# Shaping a minibinder for a SUKH-4 immunity protein

A loop glutamate within reach of two binder helices marks this site on the target, a SUKH-4 immunity protein from Pseudonocardiaceae. The site also includes other acidic residues and a patch of small alanine, glycine and serine residues. The binder is an 85-residue helical miniprotein.

Target sequence: MLDRIRDNARATALLANVFDFDLTRQDPVERVHLASGGKLQVAAGDAAGGTFFVCDGGPVLYASSEGTAGIVAEDSTAAVRLVTGLPTWQDVVACAPDVDAMRAAFEASYAELREEEPELDRLRAEVAAELELDEVPVEELLASLSVCLTELSPGFVLLNEDGDEYEPL

Starting binder: GKISLEEFAEKVLEFMEENELERAEARVRALFRALRAAGLGELGREEIKAAFSALRRIFKKEKIDDLEFWREMHPLFREVRKLAR

Modelled complex:
């Protein structure tokens, strides 16, 4: 998936500027590593100093600038579905694993985002088309995010160079 | 562990003054007023996370998005969480 984005200038620009998944942001706020010793590879960053990492085995870990982290997607394709289909995903993570509460938080935050970007639905569909990516229902995205945050994240403890542990999202 | 809203606000506003972030000040002060109106005179760990998420959204809306800024903001986030323990 990441190579497909890199080879598509329109998808790259939309992901960076509309969906806050910027492949040019390759530097985290600090050096980090998995407690397991597994590999991390920077995929993208966001405008708030956060970094998406691809872990060994394919899961995508998000590390925030505030020192929180968690698995948000099972692979890079699922991460692109997440950031395009739930562009306000960071506003719902505190409600996990309560998917009904996550959905309510998403609906409120998405309505606000659409007021700021009236073309949001069209731009999401354009990214999906450019990347040949089937869109999935919001309920499926919320359920997947809930599983990643609560069931996968405990296996991916992130540490800084001082050995300080990142807290859950 | 809790931190008072006043201590939290003082830390954030001092950081903003040191970094010349006047264009975001009105939105940040509105956030603090909203938290106080919601009865959150003291913030636990979950309220601090929500407030930091709101601050990140405010700074992003004001196009405060460079890596150097977030590298300086990161220690502030750690300091506030320590005070809430």
């Amino acid at each position: 998936m990441l190579d497909r984005i890199r080879d598509n200038a329109r998808a790259t620009a939309l992901l960076a500027n509309v969906f806050d998944f910027d492949l040019t942001r390759q530097d985290p706020v600090e050096r980090v590593h998995l407690a397991s010793g597994g590999k991390l590879q920077v995929a993208a960053g966001d405008a708030a100093g956060g970094t998406f990492f691809v872990c060994d085995g394919g899961p995508v870990l998000y590390a925030s600038s505030e020192g929180t982290a968690g698995i948000v997607a099972e692979d890079s394709t699922a991460a692109v579905r997440l950031v395009t289909g739930l562009p306000t995903w960071q506003d719902v993570v505190a409600c996990a694993p309560d998917v009904d509460a996550m959905r309510a938080a998403f609906e409120a935050s998405y309505a606000e985002l659409r007021e700021e970007e009236p073309e949001l639905d069209r731009l999401r569909a354009e990214v999906a088309a450019e990347l040949e990516l089937d869109e999935v229902p919001v309920e499926e995205l919320l359920a997947s995010l809930s599983v990643c945050l609560t069931e996968l994240s405990p296996g991916f403890v992130l540490l800084n160079e001082d050995g300080d542990e990142y807290e859950p999202l | 562990g809790k931190i008072s809203l006043e201590e939290f606000a003082e830390k954030v506003l001092e950081f903003m003054e040191e970094n010349e972030l006047e264009r975001a000040e009105a939105r940040v002060r509105a956030l603090f007023r909203a938290l106080r109106a919601a009865g959150l005179g003291e913030l636990g760990r979950e309220e601090i996370k929500a407030a930091f998420s709101a601050l990140r959204r405010i700074f992003k809306k004001e196009k405060i998005d460079d890596l150097e800024f977030w590298r300086e903001m990161h220690p502030l986030f750690r300091e506030v969480r320590k005070l809430a323990r």

That glutamate, E66, meets F52 and R56 of binder helix 3 and F77 and R81 of helix 4. Binder W70 lies against the small target residues A48, G49 and S65. All structures and binding effects here are model predictions, and experiments might show something different.

## 1. F52Y + W70Y + R71F + R78H

How does the starting binder respond to F52Y + W70Y + R71F + R78H?

Predicted affinity falls sharply, so the starting design stays. Originally, binder W70 and R71 hydrogen-bond to the target backbone at A47 and P28, R78 pairs with target E30, and F52 rests on target E66. The variant cannot be placed reliably, leaving its contacts and each change's share of the loss unknown.

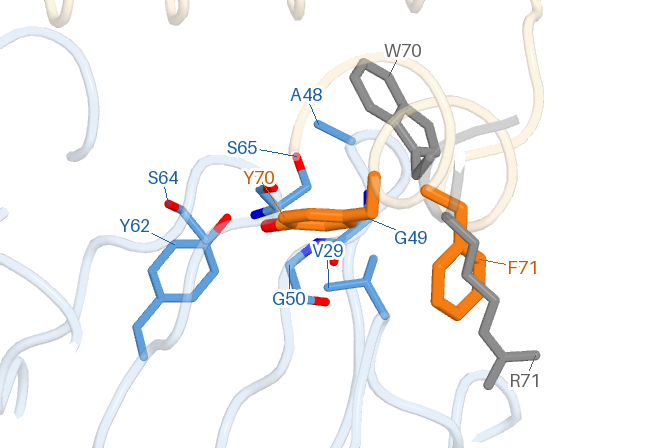
W70Y and R71F are overlaid on the earlier pose near target V29, A48 and S65, with old side chains gray, new ones orange and target residues blue. Throughout, dashed lines are the polar contacts of just the one model drawn; the discussion ignores those that don't recur across predictions.

## 2. F52V + R56S + K61R + R71V

What follows from F52V + R56S + K61R + R71V, mostly on helix 3?

This is a far poorer predicted binder and is set aside. Binder R56 had reached target A48, E66 and Q90, while K61 paired with target E116. Serine is probably too short to replace that arginine, but with four changes and no dependable pose, the cause stays open.

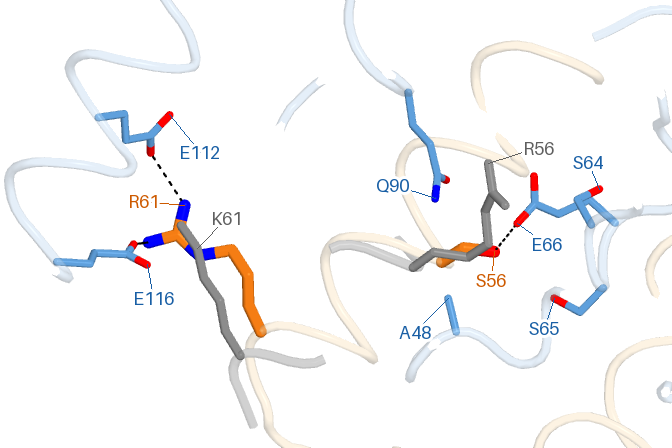
R56S and K61R appear with target A48, E66, Q90 and E116.

## 3. S53R

What does S53R do on helix 3?

It is predicted to boost binding and is carried forward. The serine only grazes target D91, whereas arginine brushes target E66, Q90, V93 and A94. No firm contact explains the gain, though a positive charge may suit the acidic surroundings.

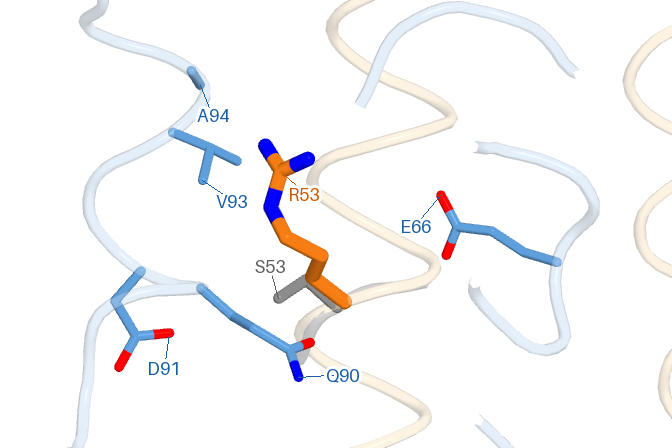
S53R is shown beside target E66, Q90, D91, V93 and A94.

## 4. R53T + D65L + L67Y

How does R53T + D65L + L67Y compare with the best design so far?

The calculation strongly disfavors it, and it is dropped. Binder D65, in the loop before helix 4, had formed a salt bridge with target R25, and L67 lay against target V29. Leucine cannot make that bridge, and R53's charge also disappears. Either could matter, but the new binding arrangement is uncertain.

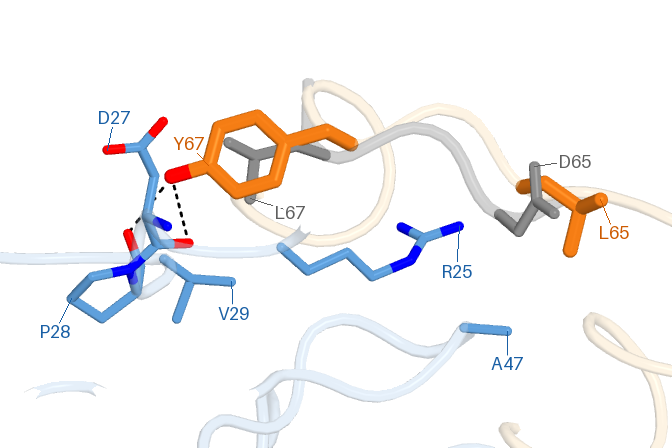
L67Y and D65L appear with target R25, D27, V29 and A47.

## 5. K60R

Does K60R, exchanging one positive side chain for another, matter?

The modelled interaction gets weaker, so lysine stays. On helix 3, K60 pairs with target D20 and touches target A47. Arginine keeps the salt bridge but leans on D20 instead of A47, and binder K61 loses a bridge to target E112. These modest shifts do not clearly explain the decline.

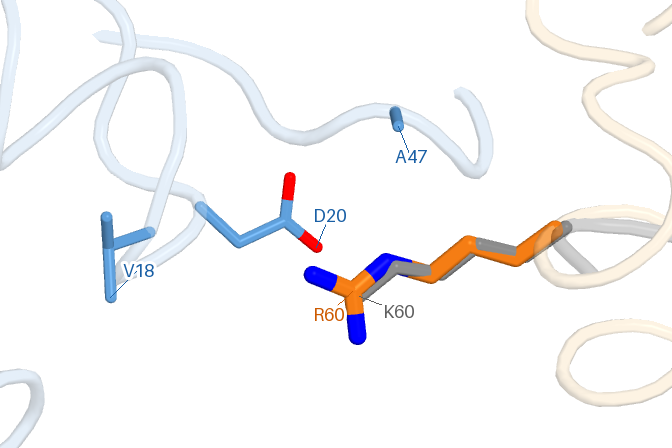
K60R is drawn with target V18, D20 and A47.

## 6. H74L

What happens with H74L on helix 4?

Predicted affinity is about the same, and the change is not adopted. Histidine hydrogen-bonds to target E30 and the S65 backbone, while leucine sits against target E30 and E66. The altered packing may offset the lost bonds. Binder K61 again loses its bridge to target E112, suggesting that this pairing matters little.

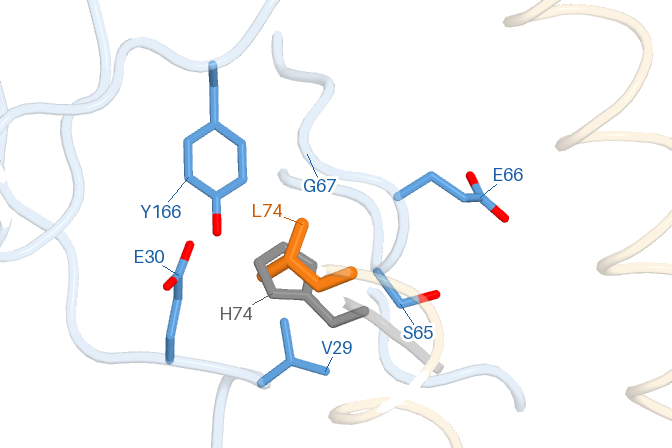
H74L appears among target V29, E30, S65 and E66.

## 7. D65G

How does D65G in the binder's loop fare?

It is predicted to diminish binding, so aspartate remains. D65 holds target R25 through a salt bridge and a backbone hydrogen bond, and also rests on target A47. Glycine retains only a faint touch on A47. Lost charge pairing or a looser loop could account for the cost.

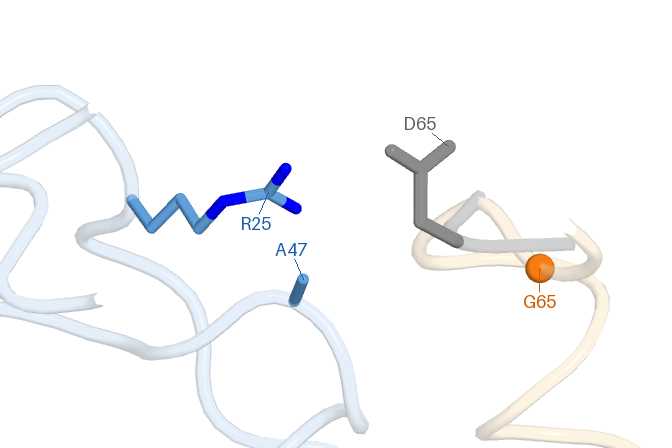
D65G is shown with target R25 and A47.

## 8. R71I

What is the effect of R71I on helix 4?

The modelled interaction hardly changes, and R71 stays. Isoleucine gives up arginine's hydrogen bonds to the backbone of target P28 and V29 but still lies against V29. Nonpolar contact with that valine may be enough here.

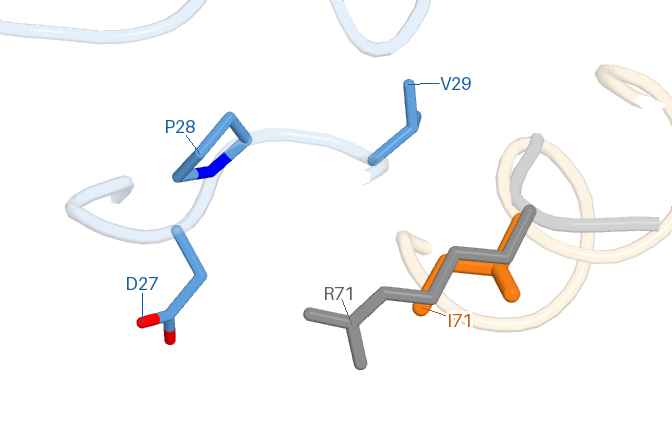
R71I sits beside target D27, P28 and V29.

## 9. K49V + K60H + W70K + R71I

Where does K49V + K60H + W70K + R71I lead?

Predicted affinity falls steeply, and none of these changes is kept. Previously, binder K49 bonded to the target backbone at P168, K60 paired with target D20, and W70 covered the small-residue patch. No trustworthy pose shows what replaces these contacts. Since R71I alone is neutral, suspicion falls on the other three changes.

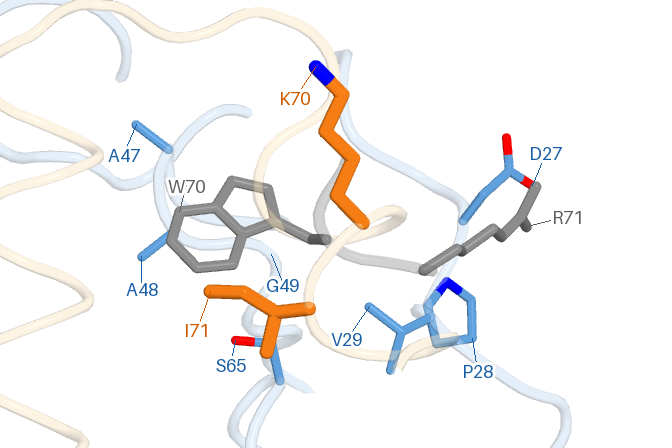
W70K and R71I are overlaid on the earlier pose near target P28, V29, A48 and S65.

## 10. E6K + M73F + H74L

What comes of combining E6K + M73F + H74L?

The calculation favors this variant, which becomes the best design so far. On helix 4, M73 had no lasting target contact, but F73 rests on target S65, while L74 trades histidine's hydrogen bonds for packing against target E30, S65 and E66. Binder R56 also gains a hydrogen bond to target Y62. Position 6, on helix 1, makes no steady contact either way. Because H74L alone is neutral, F73 is a plausible contributor, though it is not tested separately.

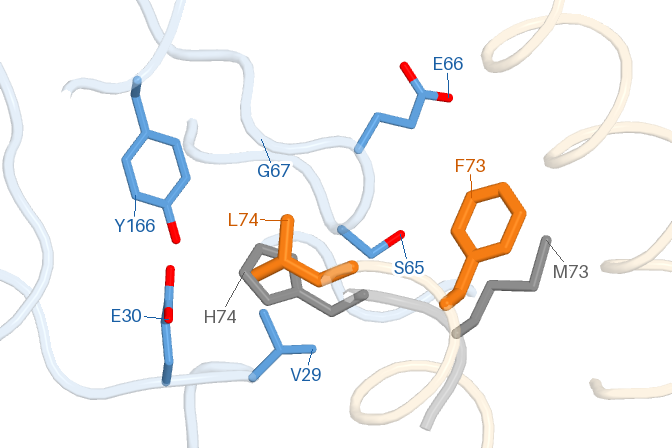
H74L and M73F appear with target E30, S65, E66 and G67.

## 11. W70H

How does the single change W70H turn out?

The modelled interaction gets much weaker, so tryptophan is retained. Histidine still touches target A48, G49 and S65, and adds backbone hydrogen bonds at A48 and G49 to the one at A47. Binder R71 loses its bond to target P28, but R71I does so harmlessly. The contacts alone do not explain the drop; tryptophan's broader, more hydrophobic ring may cover this patch better.

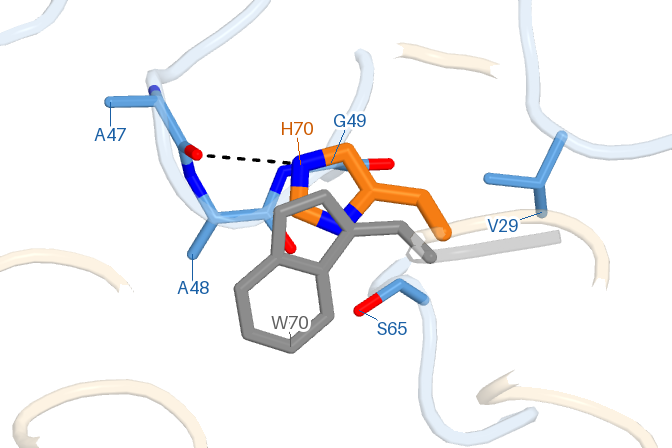
W70H is drawn against target A47, A48, G49 and S65.

## 12. A26S + F69V + W70P + L74R

What does the calculation make of A26S + F69V + W70P + L74R?

It is heavily disfavored and goes no further. Binder R74 gains a salt bridge with target E30, but P70 loses tryptophan's hydrogen bond to target A47 and its contact with S65. Proline may also strain helix 4. Binder positions 26 and 69 have no stable target contact before or after. Given W70H, losing tryptophan is a likely cause, though not an isolated one.

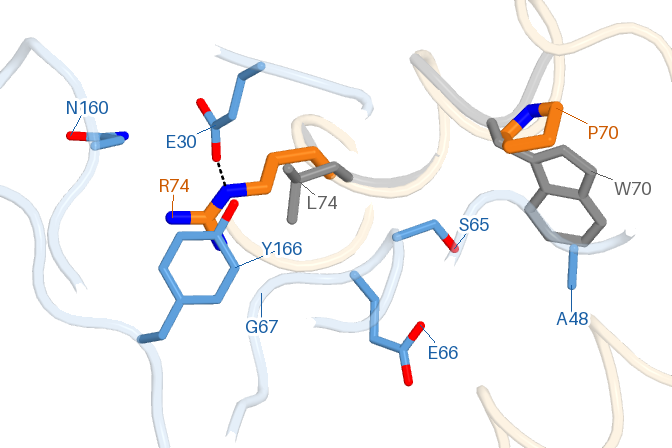
L74R and W70P appear with target E30, A48, S65 and Y166.

## 13. R33E + R53L + A54S + D65Y

How does the binder fare with R33E + R53L + A54S + D65Y?

It becomes a much poorer predicted binder, and the variant is discarded. L53 settles against target Q90 but lacks arginine's charge, and Y65 touches target R25 and A47 without the salt bridge. Binder positions 33 and 54 make no steady target contact in either form. The earlier single changes suggest that losing R53 and D65 could both contribute.

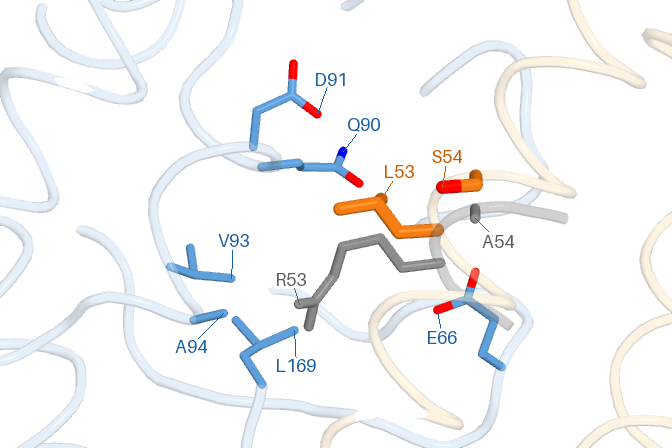
R53L and A54S are shown near target E66, Q90 and D91.

## 14. L13Y + A26S + R33E + F69V

What results from L13Y + A26S + R33E + F69V, spread over helices 1, 2 and 4?

Predicted affinity rises, and all four changes are carried forward. None of these positions steadily contacts the target before or after. Elsewhere, binder D65 and F73 gain packing on target A47 and E66, and L74 gains a backbone hydrogen bond with target S65, while L67 leaves target V29. The helices may settle differently, but no single change can be credited.

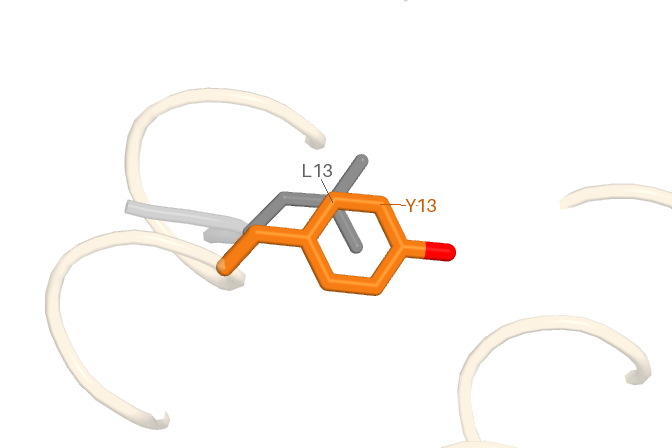
L13Y is shown with no target residue close enough to draw.

## 15. F52N + R53H + R56Y + W70Y

What happens when F52N + R53H + R56Y + W70Y is introduced?

The set is predicted to diminish binding and is not kept. Binder position 52 still only skims target E66, and H53 hydrogen-bonds to that glutamate. Y56 preserves arginine's bond to target Y62 but loses its salt bridge with D46 and its hydrogen bonds to A48 and Q90. Y70 keeps tryptophan's packing partners without the bond to target A47. Aromatic packing may not make up for these polar losses.

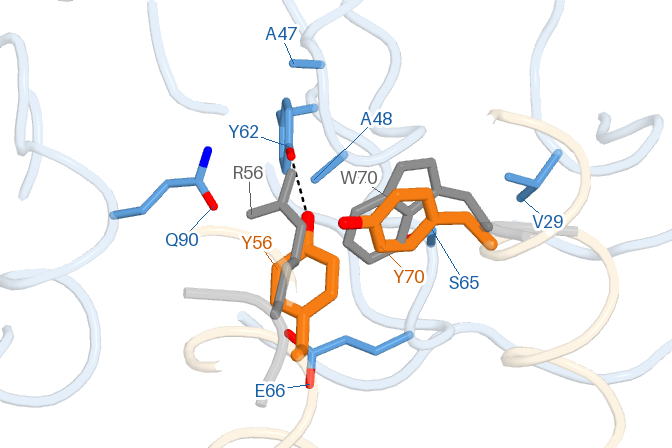
R56Y and W70Y appear with target A47, A48, Y62 and E66.

## 16. R71M

Does R71M shift the prediction?

Predicted affinity holds roughly level, and arginine stays. Methionine loses the hydrogen bond to the backbone of target P28 while remaining against V29. As with isoleucine, this suggests that the position does not need a charge.

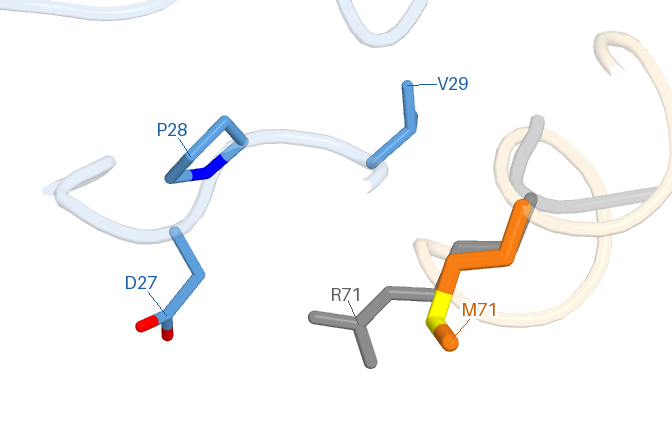
R71M is drawn beside target D27, P28 and V29.

## What this target wants

The best design overall is variant 14, a far better predicted binder than the start. It carries E6K + L13Y + A26S + R33E + S53R + F69V + M73F + H74L.

Final binder: GKISLKEFAEKVYEFMEENELERAESRVRALFEALRAAGLGELGREEIKAAFRALRRIFKKEKIDDLEVWREFLPLFREVRKLAR

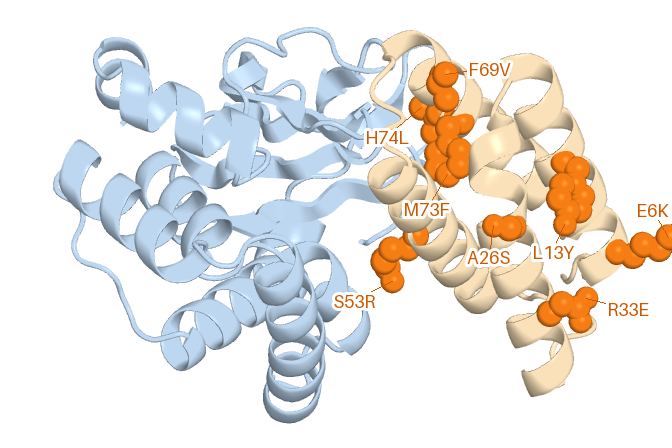
The final complex shows the target in pale blue and the binder in pale orange, with side chains that differ from the start as orange spheres.

The predictions favor long, positive side chains facing this acidic surface. Binder R45 and R81 pair with target E167, R56 with D46, R57 with D91, K60 with D20, and R78 with E30 and D164, although most of these are not tested singly. Arginine is preferred to serine at binder position 53, and lysine to arginine at 60. The charges reverse at binder position 65, where aspartate is favored opposite target R25.

On helix 4, the predictions favor tryptophan at 70, covering target A48, G49 and S65 and bonding to the A47 backbone. Hydrophobic binder residues F73, L74 and F77 lie along the target's S65 to G67 stretch, while position 71 accepts arginine, isoleucine or methionine against target V29.

The calculations argue against replacing binder W70 or removing D65's charge and, less directly, against replacing R53 or R56. They also caution against judging by hydrogen bonds alone, since histidine at 70 adds some while predicted affinity falls sharply.